User: The target is bacterial deoxynogalonate monooxygenase: MPGFEELDPKVTLADQFKTEEGPVVLVNLFTVDANEEDALVKAWSHDAAFMKTQPGYISTQLHKGIAGSSTFVNYAVWKDVESFRNAFTHPEFQHRIAQYPRTAIAKPHLFKKLAVDDHCVA

The starting binder is an 84-residue minibinder: NLEELKEALEELKVMRGQVKYPIMRAEIQLDDFQKAAKKNGGDSVLQDIVKAIKRLLKVLRKILEELEEMIKEVEEKIEEEEKQ

Co-folded model of the target and the binder:
């Protein structure tokens, strides 16, 4: 089971799960000891295989920190908060998270895309 | 010794993160079951589940509090040893 930390202690993941928004972006930052990087990717791959079958799943991309950093960011898109909440609380997902290496810490948080004139669209 | 203290600190930090995970999930489950109970006229089985999750959270939060206290104590002792 990975460790967990809130990205924003004032607006927790549980707080976000009380909202009704969509589409949403999950950003999940991982840190892990260097000798457990491969174990993290393997465990993540196992989780991803389950998540891609869930209603409201859209896409995912795991990123590795550069320059030998033992950090990862998962960027995933879901239809809405409810869809991601259902997948995250699913008993099968709970079973799969037991495979994460001891030193893994996850910081998952939900975002919405912003439209900023002249730069990006939602 | 100092090395043993540092190893204990790292283990305590791992345990802290691992306790925070089930706390977060139980908080989410609590909200889900509270909503389900309200939607179903305060169903007694659903209310019993809500009570069970609340008891679980109380225990986990106490463990987290104790881990935080232990981490602080070990950090202070390491700092003292490094000054000698």
């Amino acid at each position: 089971m990975p460790g967990f930390e809130e990205l924003d202690p004032k607006v927790t993941l549980a707080d976000q799960f009380k909202t009704e928004e969509g589409p949403v972006v999950l950003v999940n930052l991982f840190t892990v000891d260097a000798n457990e990087e491969d174990a993290l990717v393997k465990a993540w791959s196992h989780d991803a295989a389950f998540m891609k079958t869930q209603p409201g799943y859209i896409s995912t991309q795991l990123h590795k920190g550069i320059a030998g950093s033992s950090t990862f960011v998962n960027y995933a898109v879901w239809k809405d908060v409810e869809s991601f909440r259902n997948a995250f609380t699913h008993p099968e997902f709970q079973h799969r998270i037991a495979q994460y290496p001891r030193t893994a810490i996850a910081k998952p948080h939900l975002f919405k895309k912003l439209a900023v004139d002249d730069h990006c669209v939602a | 010794n100092l090395e043993e203290l540092k190893e204990a600190l790292e283990e305590l930090k791992v345990m802290r993160g691992q306790v925070k995970y089930p706390i977060m999930r139980a908080e989410i489950q609590l909200d889900d079951f509270q909503k389900a109970a309200k939607k179903n006229g305060g169903d007694s089985v659903l209310q019993d589940i809500v009570k069970a999750i609340k008891r679980l959270l109380k225990v986990l939060r106490k463990i987290l509090e104790e881990l935080e206290e232990m981490i602080k104590e070990v950090e202070e002792k390491i700092e003292e040893e490094e000054k000698q």

Where do they meet?

Reply: The binder's first helix lies across the target's N-terminal segment and a nonpolar patch including target F4, F17, F88 and I97, bordered by charged target residues such as E5, K18 and R102. All structures and outcomes here are computed predictions, not laboratory measurements. Substitutions are always in the binder, and each candidate is compared with the incumbent, the best design so far.

User: What does A8→T + E10→I + K20→G + M24→L do?

Reply: It ranks about the same, so the starting design stays. G20 gives up lysine's salt bridge to target E5, which binder R16 takes over. L24 keeps target F4 and F88 and adds L13. T8 makes no steady contact, and I10 only grazes target T103.

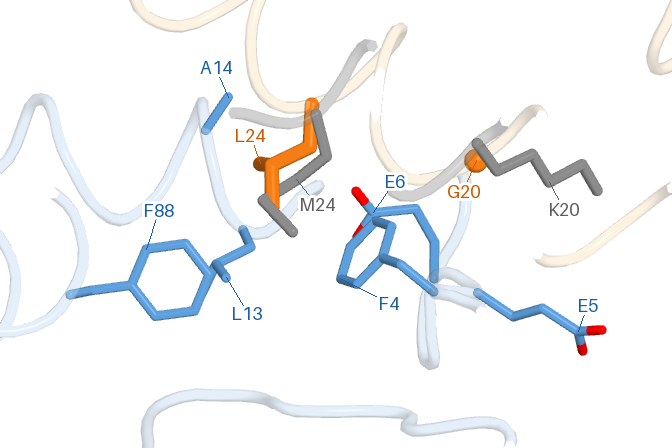
M24→L and K20→G near target F4, E5, L13 and F88, with old side chains gray, new ones orange and target residues blue. Here and below, any dashes link polar atoms that lie close in one sampled model; the text counts only contacts that most of the models share.

User: And Q18→I + Q29→D?

Reply: This is a large predicted loss, with no reliable binding pose. In the incumbent, Q18 only brushes target M1, P2, G3 and R102, and Q29 has no steady partner, so the contacts don't explain it.

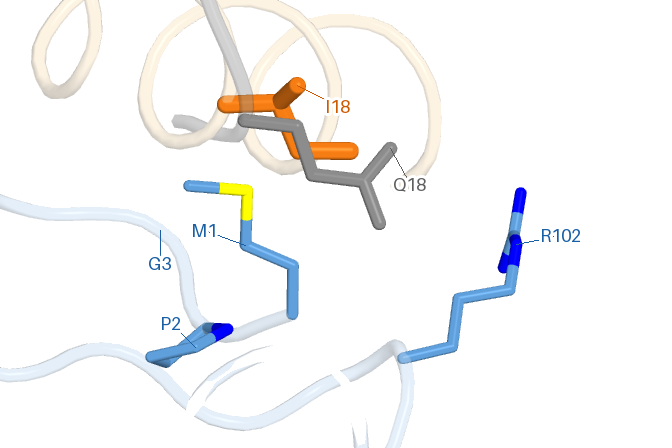
Q18→I beside target M1, P2, G3 and R102.

User: How about Q18→E + Y21→W + I63→K + K72→R?

Reply: It is predicted to bind worse. E18 gains a salt bridge to target R102, while W21 trades target P2 for F88. Positions 63 and 72, on the second helix, stay off the interface. No single cause stands out.

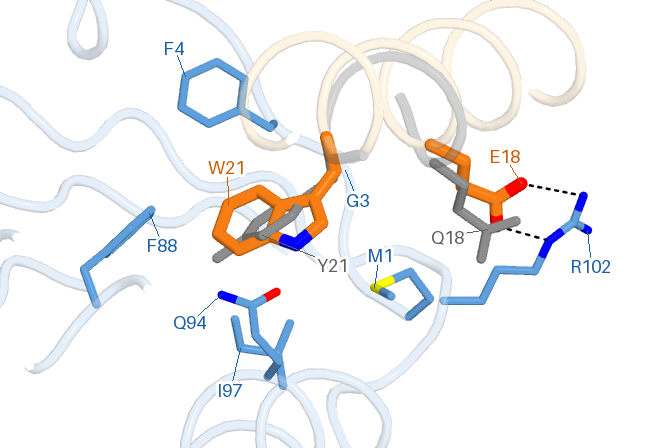
Y21→W and Q18→E among target M1, F4, F88, I97 and R102.

User: What about K20→G + D32→E?

Reply: Predicted affinity rises, and this becomes the incumbent. G20 barely reaches target F4, and binder R16 again replaces lysine as the partner of target E5. E32 loses aspartate's salt bridge to target R85 and just skims T89. Removing the long lysine may let the helix settle against the target's N-terminal segment.

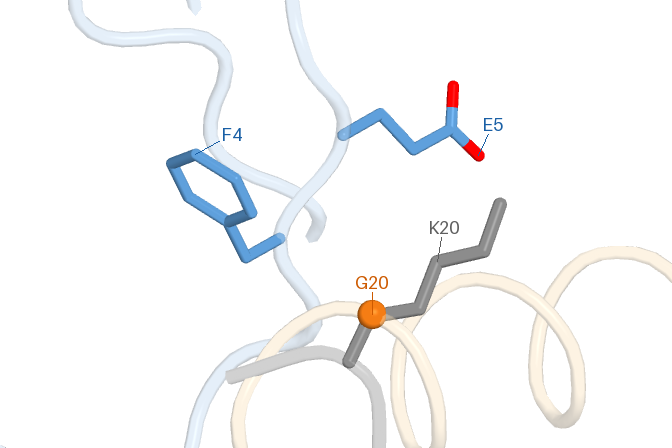
K20→G next to target F4 and E5.

User: What happens with G17→Y?

Reply: The candidate ranks worse. Y17 keeps the backbone hydrogen bond to target F4 and adds packing on E5 and I105, but binder R16 loses its salt bridge to target E5. A ring probably crowds this close approach between backbones.

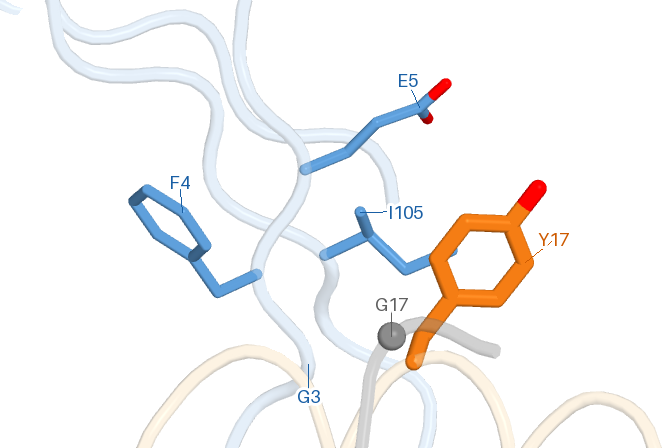
G17→Y near target F4, E5 and I105.

User: And E32→D?

Reply: Predicted affinity holds level, and E32 stays. The shorter aspartate loses only a faint touch on target T89. Since this reverses half of the earlier pair, K20→G probably supplies that gain, though its company in the first candidate may mask it.

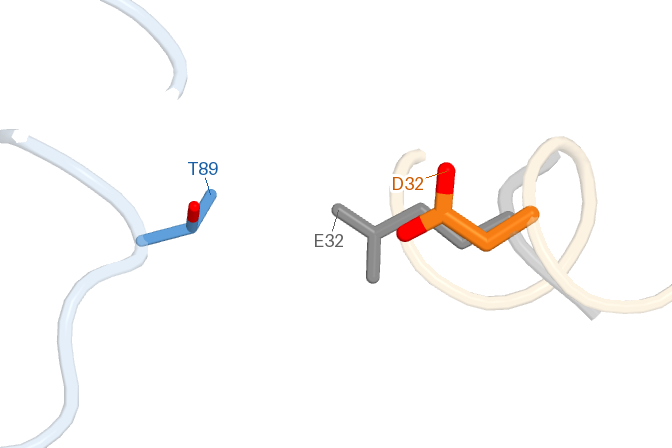
E32→D near target T89.

User: How does R16→K + Y21→N + I28→E + D31→H fare?

Reply: It is predicted to bind far worse, without a trustworthy pose. The incumbent's Y21 rests on target M1, F4 and I97, and its I28 on target A14, F17 and F88. Polar replacements plausibly suit those greasy surfaces poorly, but the residues facing target E5 and K18 change too.

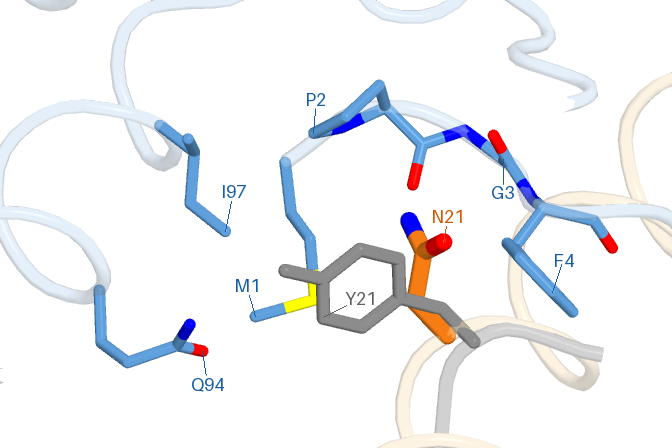
Y21→N laid onto the incumbent's pose, near target M1, F4, Q94 and I97.

User: What of E11→W + R16→H + Y21→S + E32→M?

Reply: Predicted affinity falls steeply, and no dependable pose emerges. The substitutions remove the charges paired with target R102 and E5, along with the ring covering target F4 and I97. Any of these could contribute.

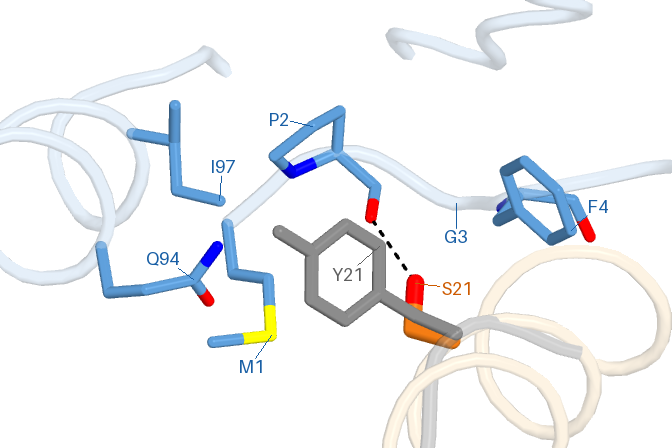
Y21→S with target M1, F4, Q94 and I97.

User: And E11→K + Q18→L + M24→F + I28→V?

Reply: That is a predicted loss. K11 forfeits the salt bridge to positively charged target R102, and L18 only grazes target G3. F24 spreads onto target A14 and F17, while the smaller V28 keeps F17 but loses A14 and F88. The extra aromatic packing apparently does not offset the rest.

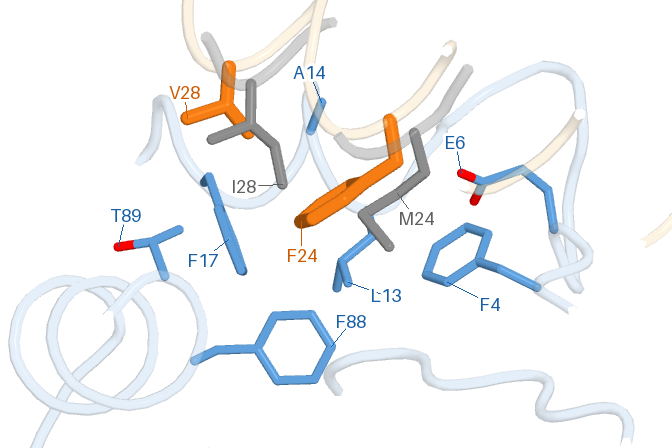
M24→F and I28→V against target F4, L13, A14, F17 and F88.

User: What does E27→Q do?

Reply: It is predicted to bind better and takes over as incumbent. E27 sits close to target E6, acid against acid. Glutamine, similar in size but neutral, packs on target A14 and probably relieves that repulsion.

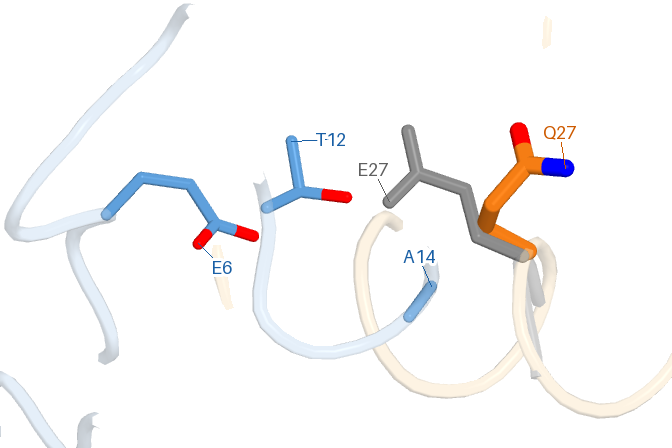
E27→Q near target E6 and A14.

User: How about V14→I + Y21→W + E32→D + L46→I?

Reply: This ranks worse. I14 keeps target R102 but loses T103. W21 adds target F88 and a hydrogen bond to the P2 backbone, while binder R25 stops packing on target Q94. D32 and I46 have no steady partners. Both tryptophan candidates lose, though neither isolates it.

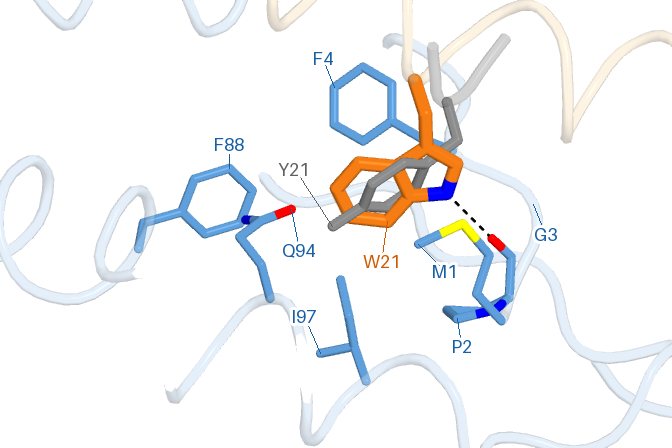
Y21→W among target M1, P2, F4, F88 and I97.

User: And R16→K + Y21→R?

Reply: A large predicted loss follows, with no credible pose. Lysine keeps the charge facing target E5, whereas arginine replaces a ring lying on target M1, P2, F4 and I97. That is the more drastic change, but the pair cannot settle the cause.

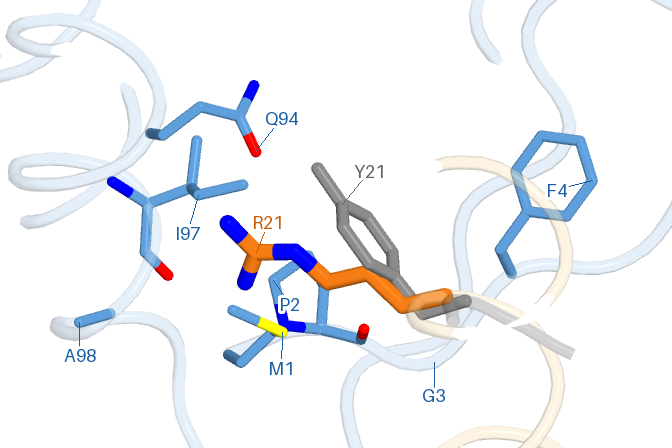
Y21→R laid onto the incumbent's pose, near target M1, P2, F4 and I97.

User: What about Y21→L + E32→D?

Reply: The ranking is essentially unchanged, so the incumbent stays. L21 keeps target M1 and F4 while giving up P2 and I97, and D32 loses a light touch on target R85. An aromatic ring at 21 therefore seems dispensable.

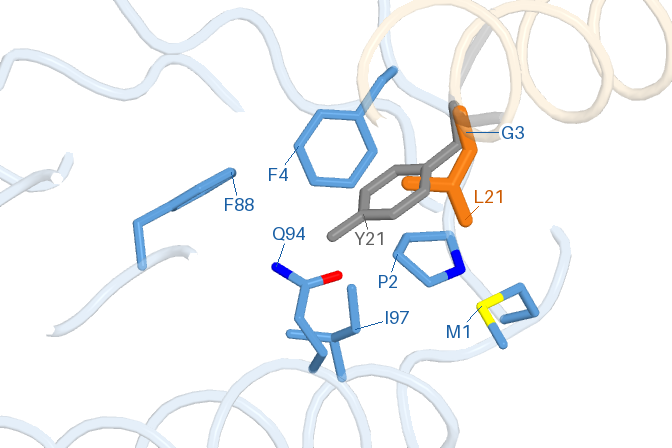
Y21→L near target M1, P2, F4 and I97.

User: How does V14→Y + E32→Y do?

Reply: It ranks far worse. Y14 still meets target R102 but loses T103, and Y32 finds no steady partner. As with isoleucine, a side chain larger than valine may fit this target loop poorly, though position 14 never changes alone.

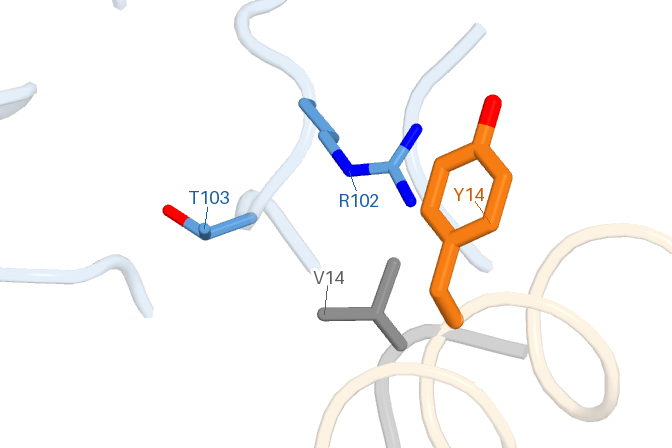
V14→Y beside target R102 and T103.

User: And E10→D + R25→Y?

Reply: Predicted affinity stays about where it is, and neither is kept. Y25 exchanges arginine's hydrogen bonds to target Q94 and the F88 backbone for packing on T89, while still resting on Q94. Position 10 has no steady contact either way.

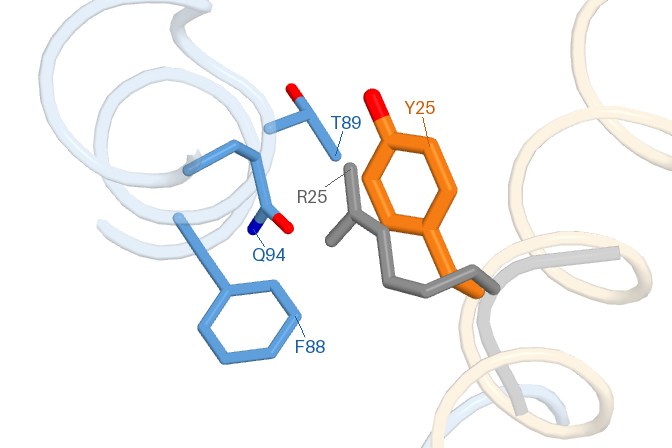
R25→Y near target F88, T89 and Q94.

User: What does Y21→R do alone?

Reply: Predicted affinity falls sharply, leaving no convincing pose. In this incumbent, then, replacing the ring over target M1, P2, F4 and I97 with arginine is enough for a large loss, without R16→K.

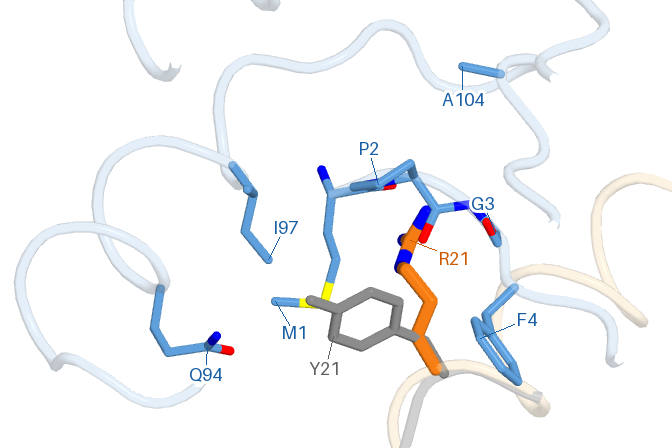
Y21→R placed on the incumbent's pose, beside target M1, P2, F4 and I97.

User: And Y21→R + R25→Y + E32→R + D43→N?

Reply: This is a predicted gain and the new incumbent. R21 packs on target M1 and F4 and hydrogen-bonds to the P2 backbone. Y25 keeps the hydrogen bond to target F88's backbone and packs on F88 and Q94. Binder M24 gains target P108, and binder I28 gains target F88. R32 and the loop residue N43 have no steady contacts.

Arginine at 21 thus depends on its context. Tyrosine one turn away may make up for the lost ring, or removing the neighboring R25 may ease charge crowding, but no candidate separates these effects from positions 32 and 43.

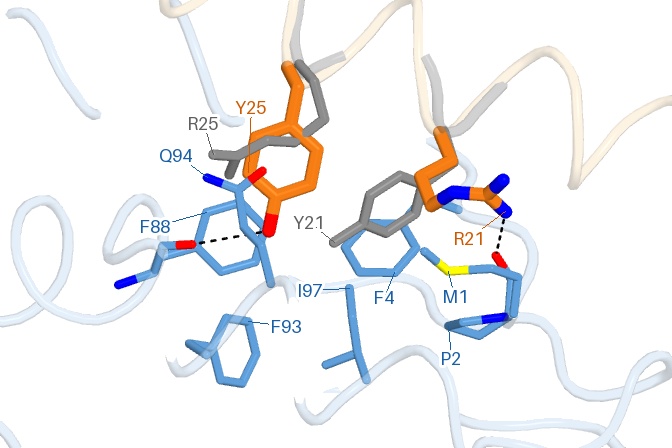
Y21→R and R25→Y with target M1, P2, F4, F88 and Q94.

User: Which design is best overall?

Reply: That last candidate, which ranks far better than the start and has a confidently predicted interface. It carries K20→G + Y21→R + R25→Y + E27→Q + D32→R + D43→N: NLEELKEALEELKVMRGQVGRPIMYAQIQLDRFQKAAKKNGGNSVLQDIVKAIKRLLKVLRKILEELEEMIKEVEEKIEEEEKQ

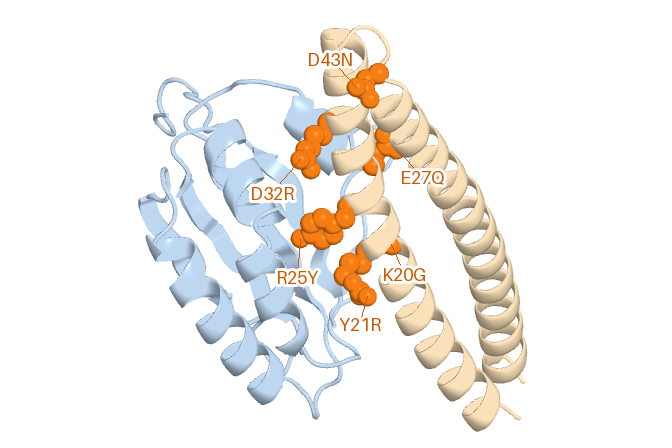
The final complex, with the target pale blue, the binder pale orange and side chains that differ from the start as orange spheres.

User: What does this target want from a binder?

Reply: The predictions favor one helix with nonpolar M24 and I28 covering target F4, L13, A14, F17 and F88. They favor glycine at binder positions 17 and 20, near target F4, and a compact valine at 14 against target R102 and T103. At the edges, binder E11 pairs with target R102, binder R16 with target E5, and binder D31 rests on target K18. Position 27 is better neutral than acidic beside target E6.

Position 21 appears to need a side chain that covers target M1 and F4: tyrosine, leucine, or arginine when accompanied by Y25, R32 and N43. The predictions disfavor arginine there alone and a ring at 17. Less certainly, since these come only in combinations, they disfavor tryptophan or small polar residues at 21, bulk at 14 and an acid at 28.